The target was a type II toxin-antitoxin system death-on-curing family toxin from Brevibacterium.

Target sequence: MTIVYLGVEDVIRIHDSEERSGVRDRGILESAVEAPKGGFGGQEYYESLIEKAAALMRGLAQGHPFVDGNKRCAWLSAIVFLQLNDVSIVADQKIAAEFVEITVVKNRGSIAEIAGFLNRHQVLS

Starting nanobody (VHH) binder, numbered sequentially: QVQLQESGGGLVQAGGSLRLSCAASGSIFSDPIMTWYRQAPGKQREWVATMISGGSTFYASSVEGRFTLSRDNAKNTVYLQMNSLKPEDTAVYYCNLPEGFSLYWGQGTQVTVSS

Every structure and outcome described here was computed, not measured in an experiment.

## Round 1: Asn96 to Tyr

Binder Asn96 in CDR3, which hydrogen-bonded to target Gln83, was mutated to Tyr. Predicted affinity declined from the starting design, which was retained. The tyrosine lay against Gln83, while binder Thr35 picked up a hydrogen bond to that residue. The ring may have been too bulky for this site.

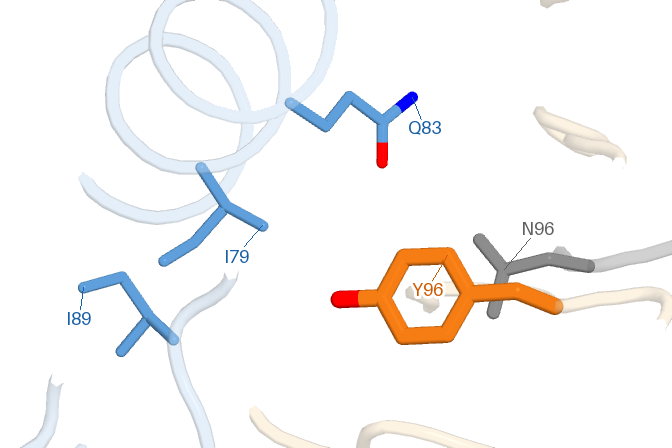
Asn96 to Tyr, with the old side chain gray, the new one orange, and target Ile79, Gln83 and Ile89 blue. These views use one predicted model apiece and draw its polar contacts as dashes; only those that persist from model to model count as bonds in the text.

## Round 2: Thr57 to Leu

Binder Thr57 in CDR2, which had no stable target contact, became Leu. With this mutation, modelled affinity climbed, and the variant became the best design so far. Leu57 also stayed off the target, but its neighbour Phe58 gained contact with target Leu6, suggesting an indirect benefit.

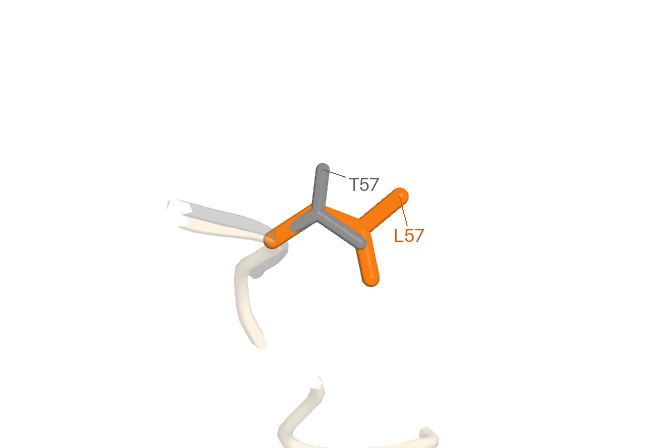
Thr57 to Leu, with no target residue near enough to draw.

## Round 3: Ile52 to Ser, Phe101 to Arg

Binder Ile52 in CDR2, which touched target Asp10 and Arg13, became Ser. Binder Phe101 in CDR3, nestled among the target's helical residues Arg72, Trp75, Gln93, Ala96, Ala97 and Val100, became Arg. The variant was predicted to bind far more weakly than the best design so far and was dropped. It could not be placed reliably on the target. Lost hydrophobic packing was a plausible cause, although neither mutation was isolated.

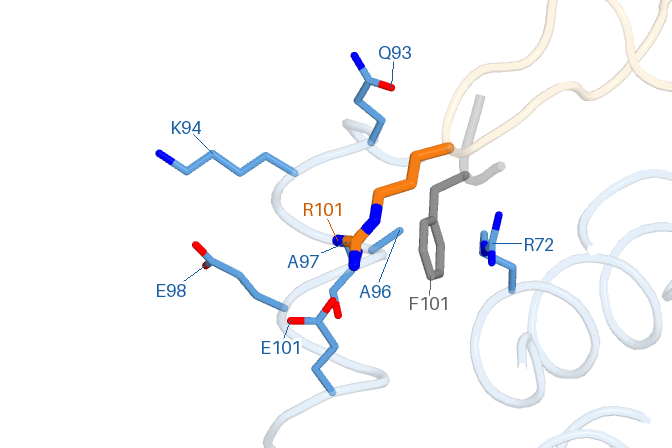
Phe101 to Arg, laid onto the earlier design's pose, near target Arg72, Gln93, Ala96 and Ala97.

## Round 4: Thr35 to Tyr

Binder Thr35 in CDR1, which grazed target Gln83, became Tyr. The mutation made predicted binding much weaker and was discarded. The ring pressed against target Val80 and Gln83, while hydrogen bonds from binder Trp47 and Asn96 to target Asp86 and Gln83, respectively, disappeared. It probably crowded its neighbours.

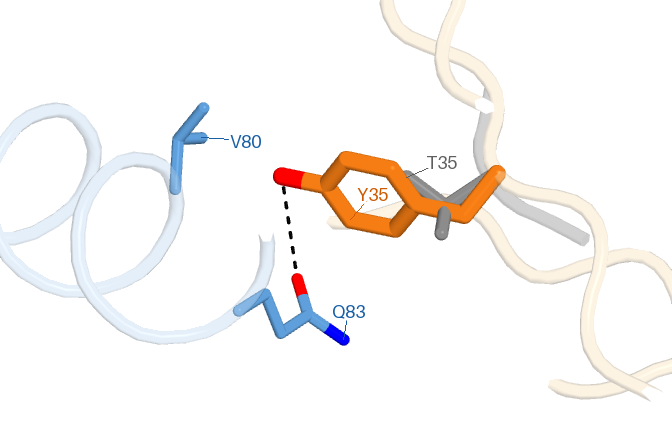
Thr35 to Tyr beside target Val80 and Gln83.

## Round 5: Gly100 to Ala, Phe101 to Met

Binder Gly100, whose backbone hydrogen-bonded to target Glu18, became Ala, and binder Phe101, in the pocket around target Trp75, became Met. The pair came out far behind the best design so far in computed affinity and was dropped. Ala100 touched target Glu18 and Arg72 without the hydrogen bond, and Met101 missed target Arg72 and Val100. A disturbed loop, a less fully occupied pocket or both could have been responsible.

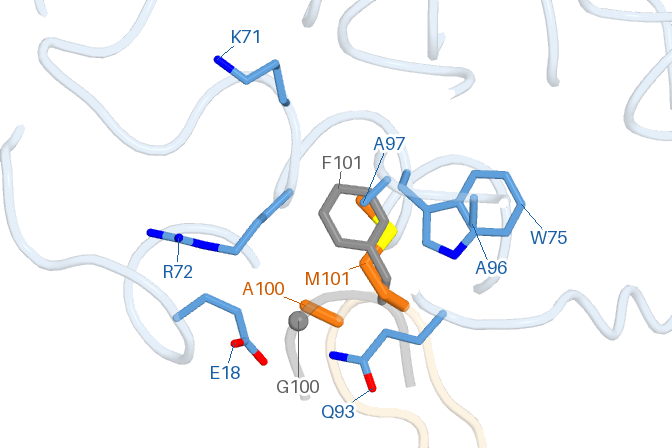
Gly100 to Ala and Phe101 to Met, with target Glu18, Arg72, Trp75 and Gln93.

## Round 6: Thr35 to Tyr, Phe58 to Tyr

Binder Thr35, lightly touching target Gln83, and binder Phe58, resting on target Val4, Leu6, Asp10 and Leu84, both became Tyr. Predicted affinity declined steeply from the best design so far, and neither was kept. Tyr35 contacted target Val80 and hydrogen-bonded to Gln83, while Tyr58 lost Leu6 and hydrogen-bonded to Asp10. Given round 4, Tyr35 alone could have explained the decline, leaving the effect of Tyr58 unresolved.

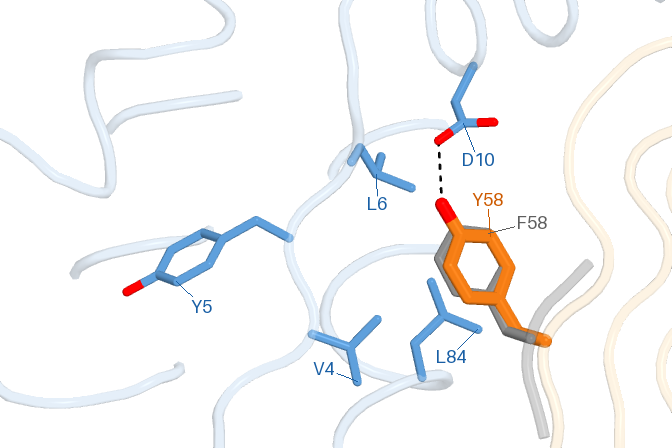
Phe58 to Tyr among target Val4, Leu6, Asp10 and Leu84.

## Round 7: Pro32 to Leu, Ile33 to Glu

In the binder's CDR1, Pro32 became Leu and Ile33 became Glu; they had touched target Ser17 and Ile14, respectively. With these mutations, modelled affinity fell sharply, and both were discarded. Leu32 made no lasting contact, while Glu33 remained against Ile14 and hydrogen-bonded to Ser17. Placing a charge on a hydrophobic surface may have been costly, as may losing proline's rigidity.

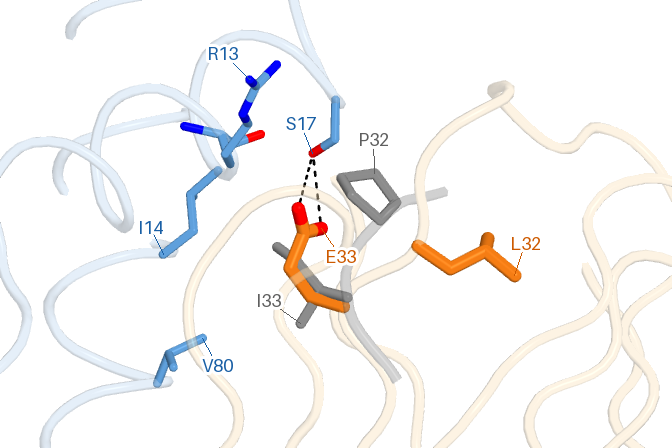
Pro32 to Leu and Ile33 to Glu near target Ile14, Ser17 and Val80.

## Round 8: Phe29 to Gly, Ser102 to Gly

Binder Phe29 in CDR1, which brushed target Ser17 and Arg20, and binder Ser102 in CDR3, which hydrogen-bonded to target Gln93, both became Gly. This variant outperformed the best design so far in predicted binding, and both mutations were carried forward. Gly29 had no stable contact, Gly102 only grazed Gln93, and binder Pro98 lost target Leu76. These contacts did not explain the gain.

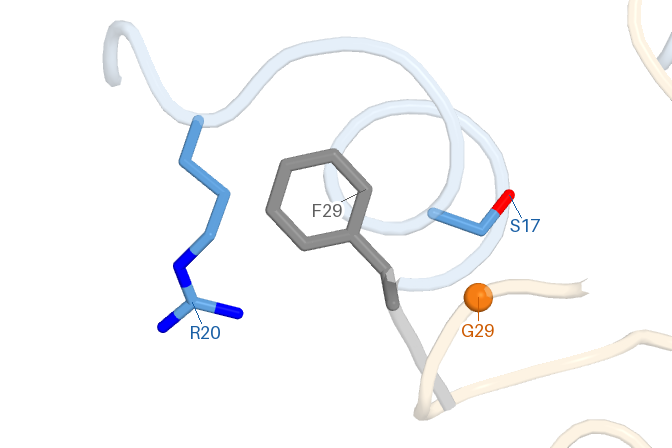
Phe29 to Gly beside target Ser17 and Arg20.

## Round 9: Gly55 to Ser

Binder Gly55 in CDR2, in marginal contact with target Asp10 and Arg13, became Ser. The mutation left predicted binding about as tight as before and was not adopted. Although nearby contacts shifted, serine itself made no persistent contact, perhaps because it was too short.

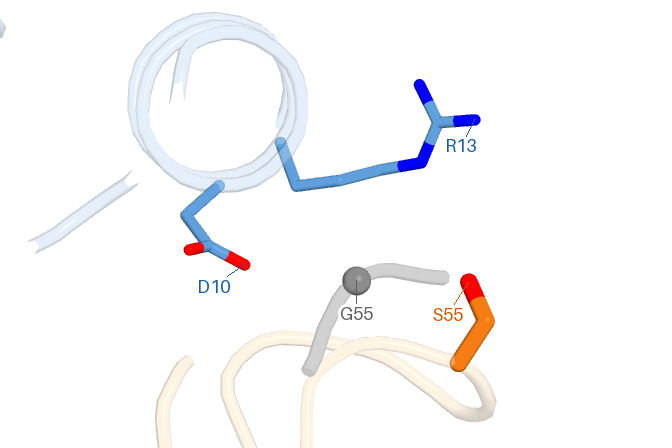
Gly55 to Ser near target Asp10 and Arg13.

## Round 10: Ile52 to Lys, Asn96 to Leu

Binder Ile52, lying against target Asp10 and Arg13, became Lys, and binder Asn96, hydrogen-bonded to target Gln83, became Leu. The pair came out far behind the best design so far in expected affinity and was dropped. No dependable bound structure emerged. Lysine may have been repelled by Arg13, but this round did not separate the mutations.

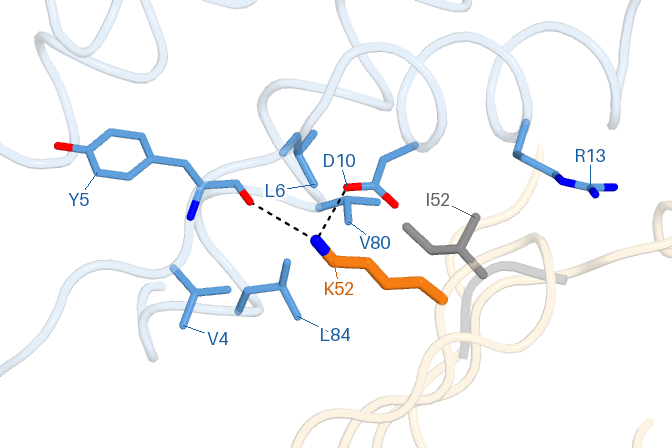
Ile52 to Lys, with target Leu6, Asp10, Arg13, Val80 and Leu84.

## Round 11: Ser56 to Ala

Binder Ser56 in CDR2, which hydrogen-bonded to target Asp10 through both backbone and side chain, became Ala. Predicted affinity declined from the best design so far, so Ser stayed. Alanine touched target Arg13 but made neither bond, suggesting that the hydroxyl was a useful partner for the Asp10 carboxylate.

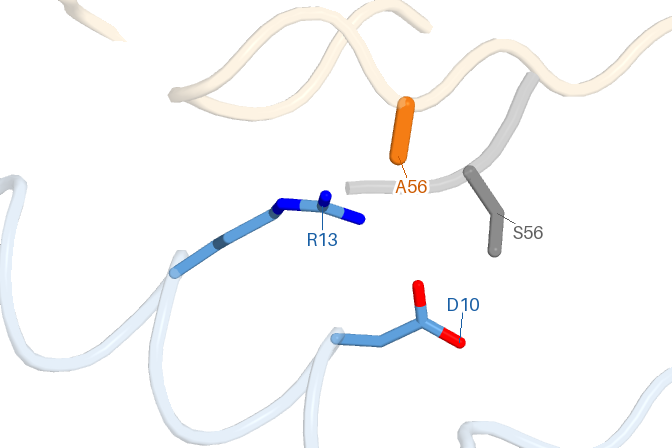
Ser56 to Ala beside target Asp10 and Arg13.

## Round 12: Tyr104 to Ile

Binder Tyr104 in CDR3, which skimmed target Gln93, became Ile. With this mutation, computed affinity fell, and Tyr was retained. Isoleucine stayed off the target, while binder Ile33 lost target Val80 and binder Asn96 lost its bond to target Gln83. The tyrosine may have helped position the binding loops.

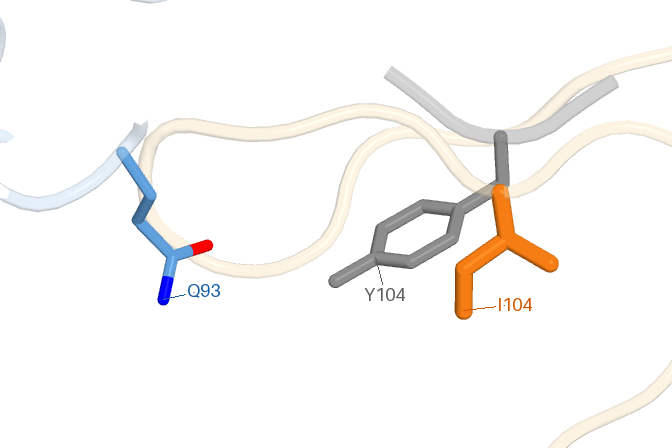
Tyr104 to Ile near target Gln93.

## Round 13: Phe101 to Ile

Binder Phe101, surrounded by target Arg72, Trp75, Gln93, Ala96, Ala97 and Val100, became Ile. The variant greatly underperformed the best design so far in predicted binding and was discarded. Its position on the target was uncertain. Because isoleucine is also hydrophobic, the pocket probably depended on the ring's size and flat shape.

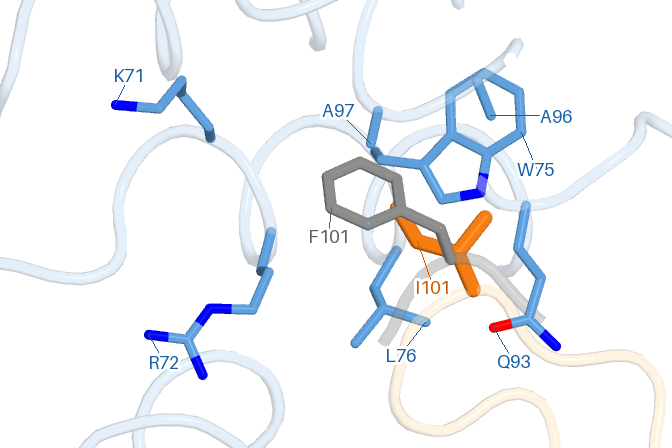
Phe101 to Ile, laid onto the earlier design's pose, among target Arg72, Trp75, Gln93 and Ala97.

## Round 14: Gly54 to Leu

Binder Gly54 in CDR2, in faint contact with target Glu9 and Arg13, became Leu. The mutation left modelled binding essentially unchanged and was not kept. Leucine found no stable partner, so the added bulk probably faced solvent.

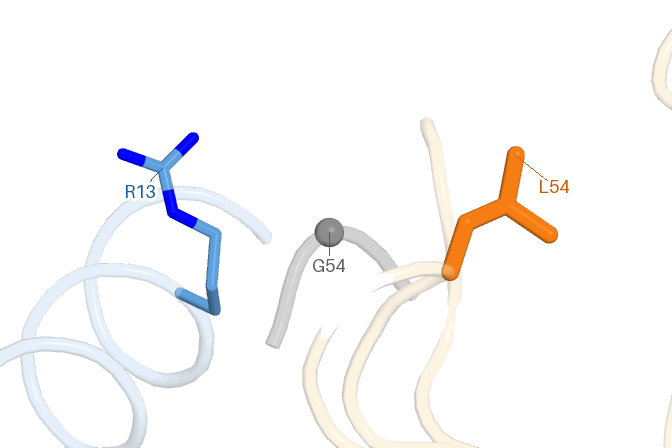
Gly54 to Leu near target Arg13.

## Round 15: Gly55 to Glu

Binder Gly55, at the fringe of target Asp10 and Arg13, became Glu. It came out ahead of the best design so far in predicted affinity and was carried forward. Glutamate lay against Arg13 and formed a salt bridge with it, while binder Ser56 and Thr35 gained hydrogen bonds to target Arg13 and Gln83, respectively. Reaching Arg13, which serine had not done, probably helped.

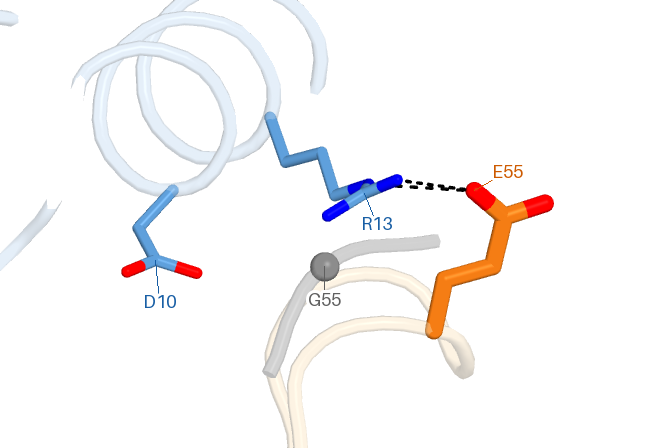
Gly55 to Glu beside target Asp10 and Arg13.

## Round 16: Glu55 to Met

Binder Glu55, salt-bridged to target Arg13, became Met. Predicted affinity showed no clear departure from the best design so far, and Glu stayed. Methionine still lay against Arg13 without the salt bridge, suggesting that reach and packing mattered more than charge.

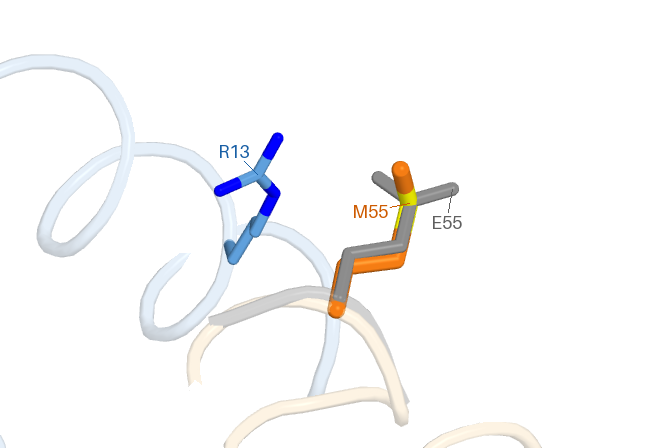
Glu55 to Met beside target Arg13.

## Round 17: Glu55 to Ile, Phe58 to Val

Binder Glu55, paired with target Arg13, became Ile, and binder Phe58, covering target Val4, Leu6, Asp10 and Leu84, became Val. With both mutations, modelled affinity dropped steeply, and neither was kept. Ile55 lost Arg13, and Val58 retained only Leu84. The shorter, branched side chains probably could not span these surfaces, although their separate contributions were unknown.

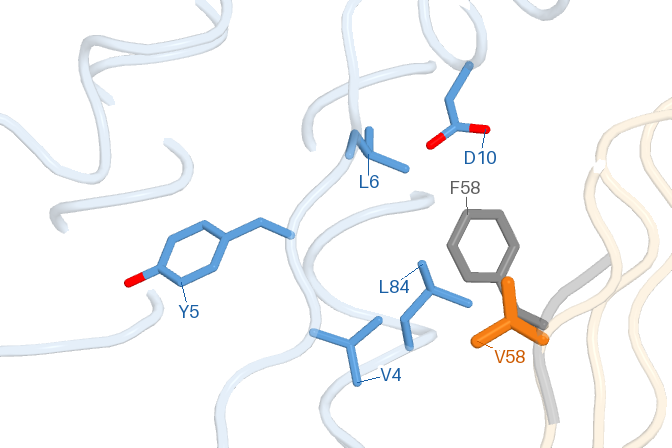
Phe58 to Val among target Val4, Leu6, Asp10 and Leu84.

## Round 18: Asn96 to Leu

Binder Asn96, hydrogen-bonded to target Gln83, became Leu. The variant roughly matched the best design so far in predicted binding and was not adopted. Leucine only brushed Gln83, and binder Thr35 also lost its bond there, so these hydrogen bonds appeared dispensable. This pointed to Ile52 to Lys as the likelier cause of the loss in round 10.

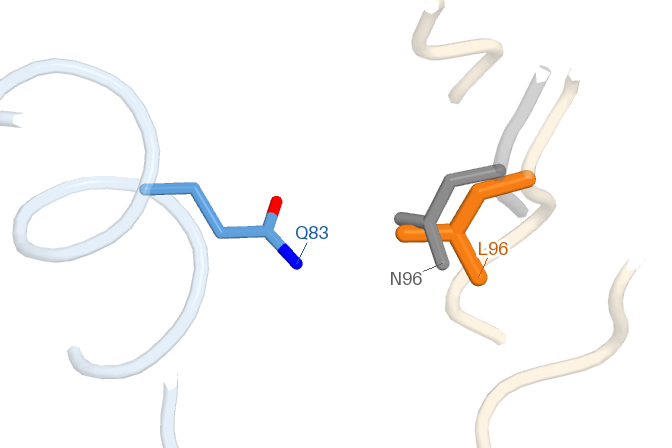
Asn96 to Leu beside target Gln83.

## Final design

The best design overall carried Phe29 to Gly, Gly55 to Glu, Thr57 to Leu and Ser102 to Gly. It was predicted to bind far better than the start, with a confidently modelled interface.

Final sequence: QVQLQESGGGLVQAGGSLRLSCAASGSIGSDPIMTWYRQAPGKQREWVATMISGESLFYASSVEGRFTLSRDNAKNTVYLQMNSLKPEDTAVYYCNLPEGFGLYWGQGTQVTVSS

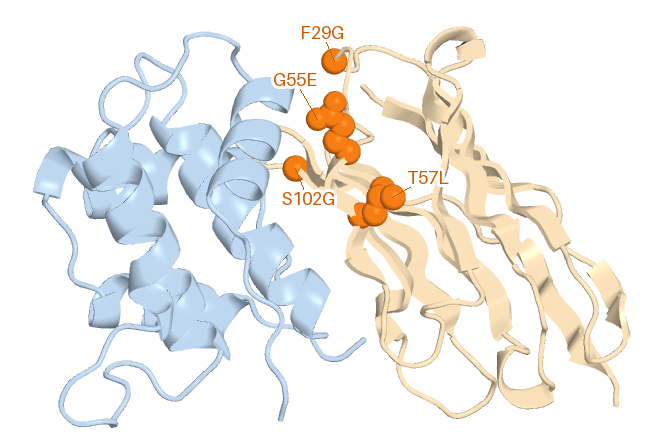
The final complex, with the target pale blue, the binder pale orange and side chains that differ from the start as orange spheres.

## What the predictions favored

The predictions favored Phe at binder position 101, filling the helical pocket around target Trp75, and Phe58 over target Val4, Leu6 and Leu84, although position 58 was never mutated alone. Along the target helix bearing Asp10 and Arg13, they favored the hydroxyl of binder Ser56 and a long side chain, Glu or Met, at 55. Binder Ile33 and Ile52 against target Ile14, and binder Gly100 beside target Glu18, also appeared worth keeping, on evidence from paired mutations.

Elsewhere in the binder, the predictions preferred Leu57, Tyr104 and the Gly29 and Gly102 pair, and accepted Asn or Leu at 96. They argued against Tyr at 35 or 96 next to target Gln83, probably against charged residues in place of Ile33 or Ile52, and strongly against giving up the aromatic ring at 101.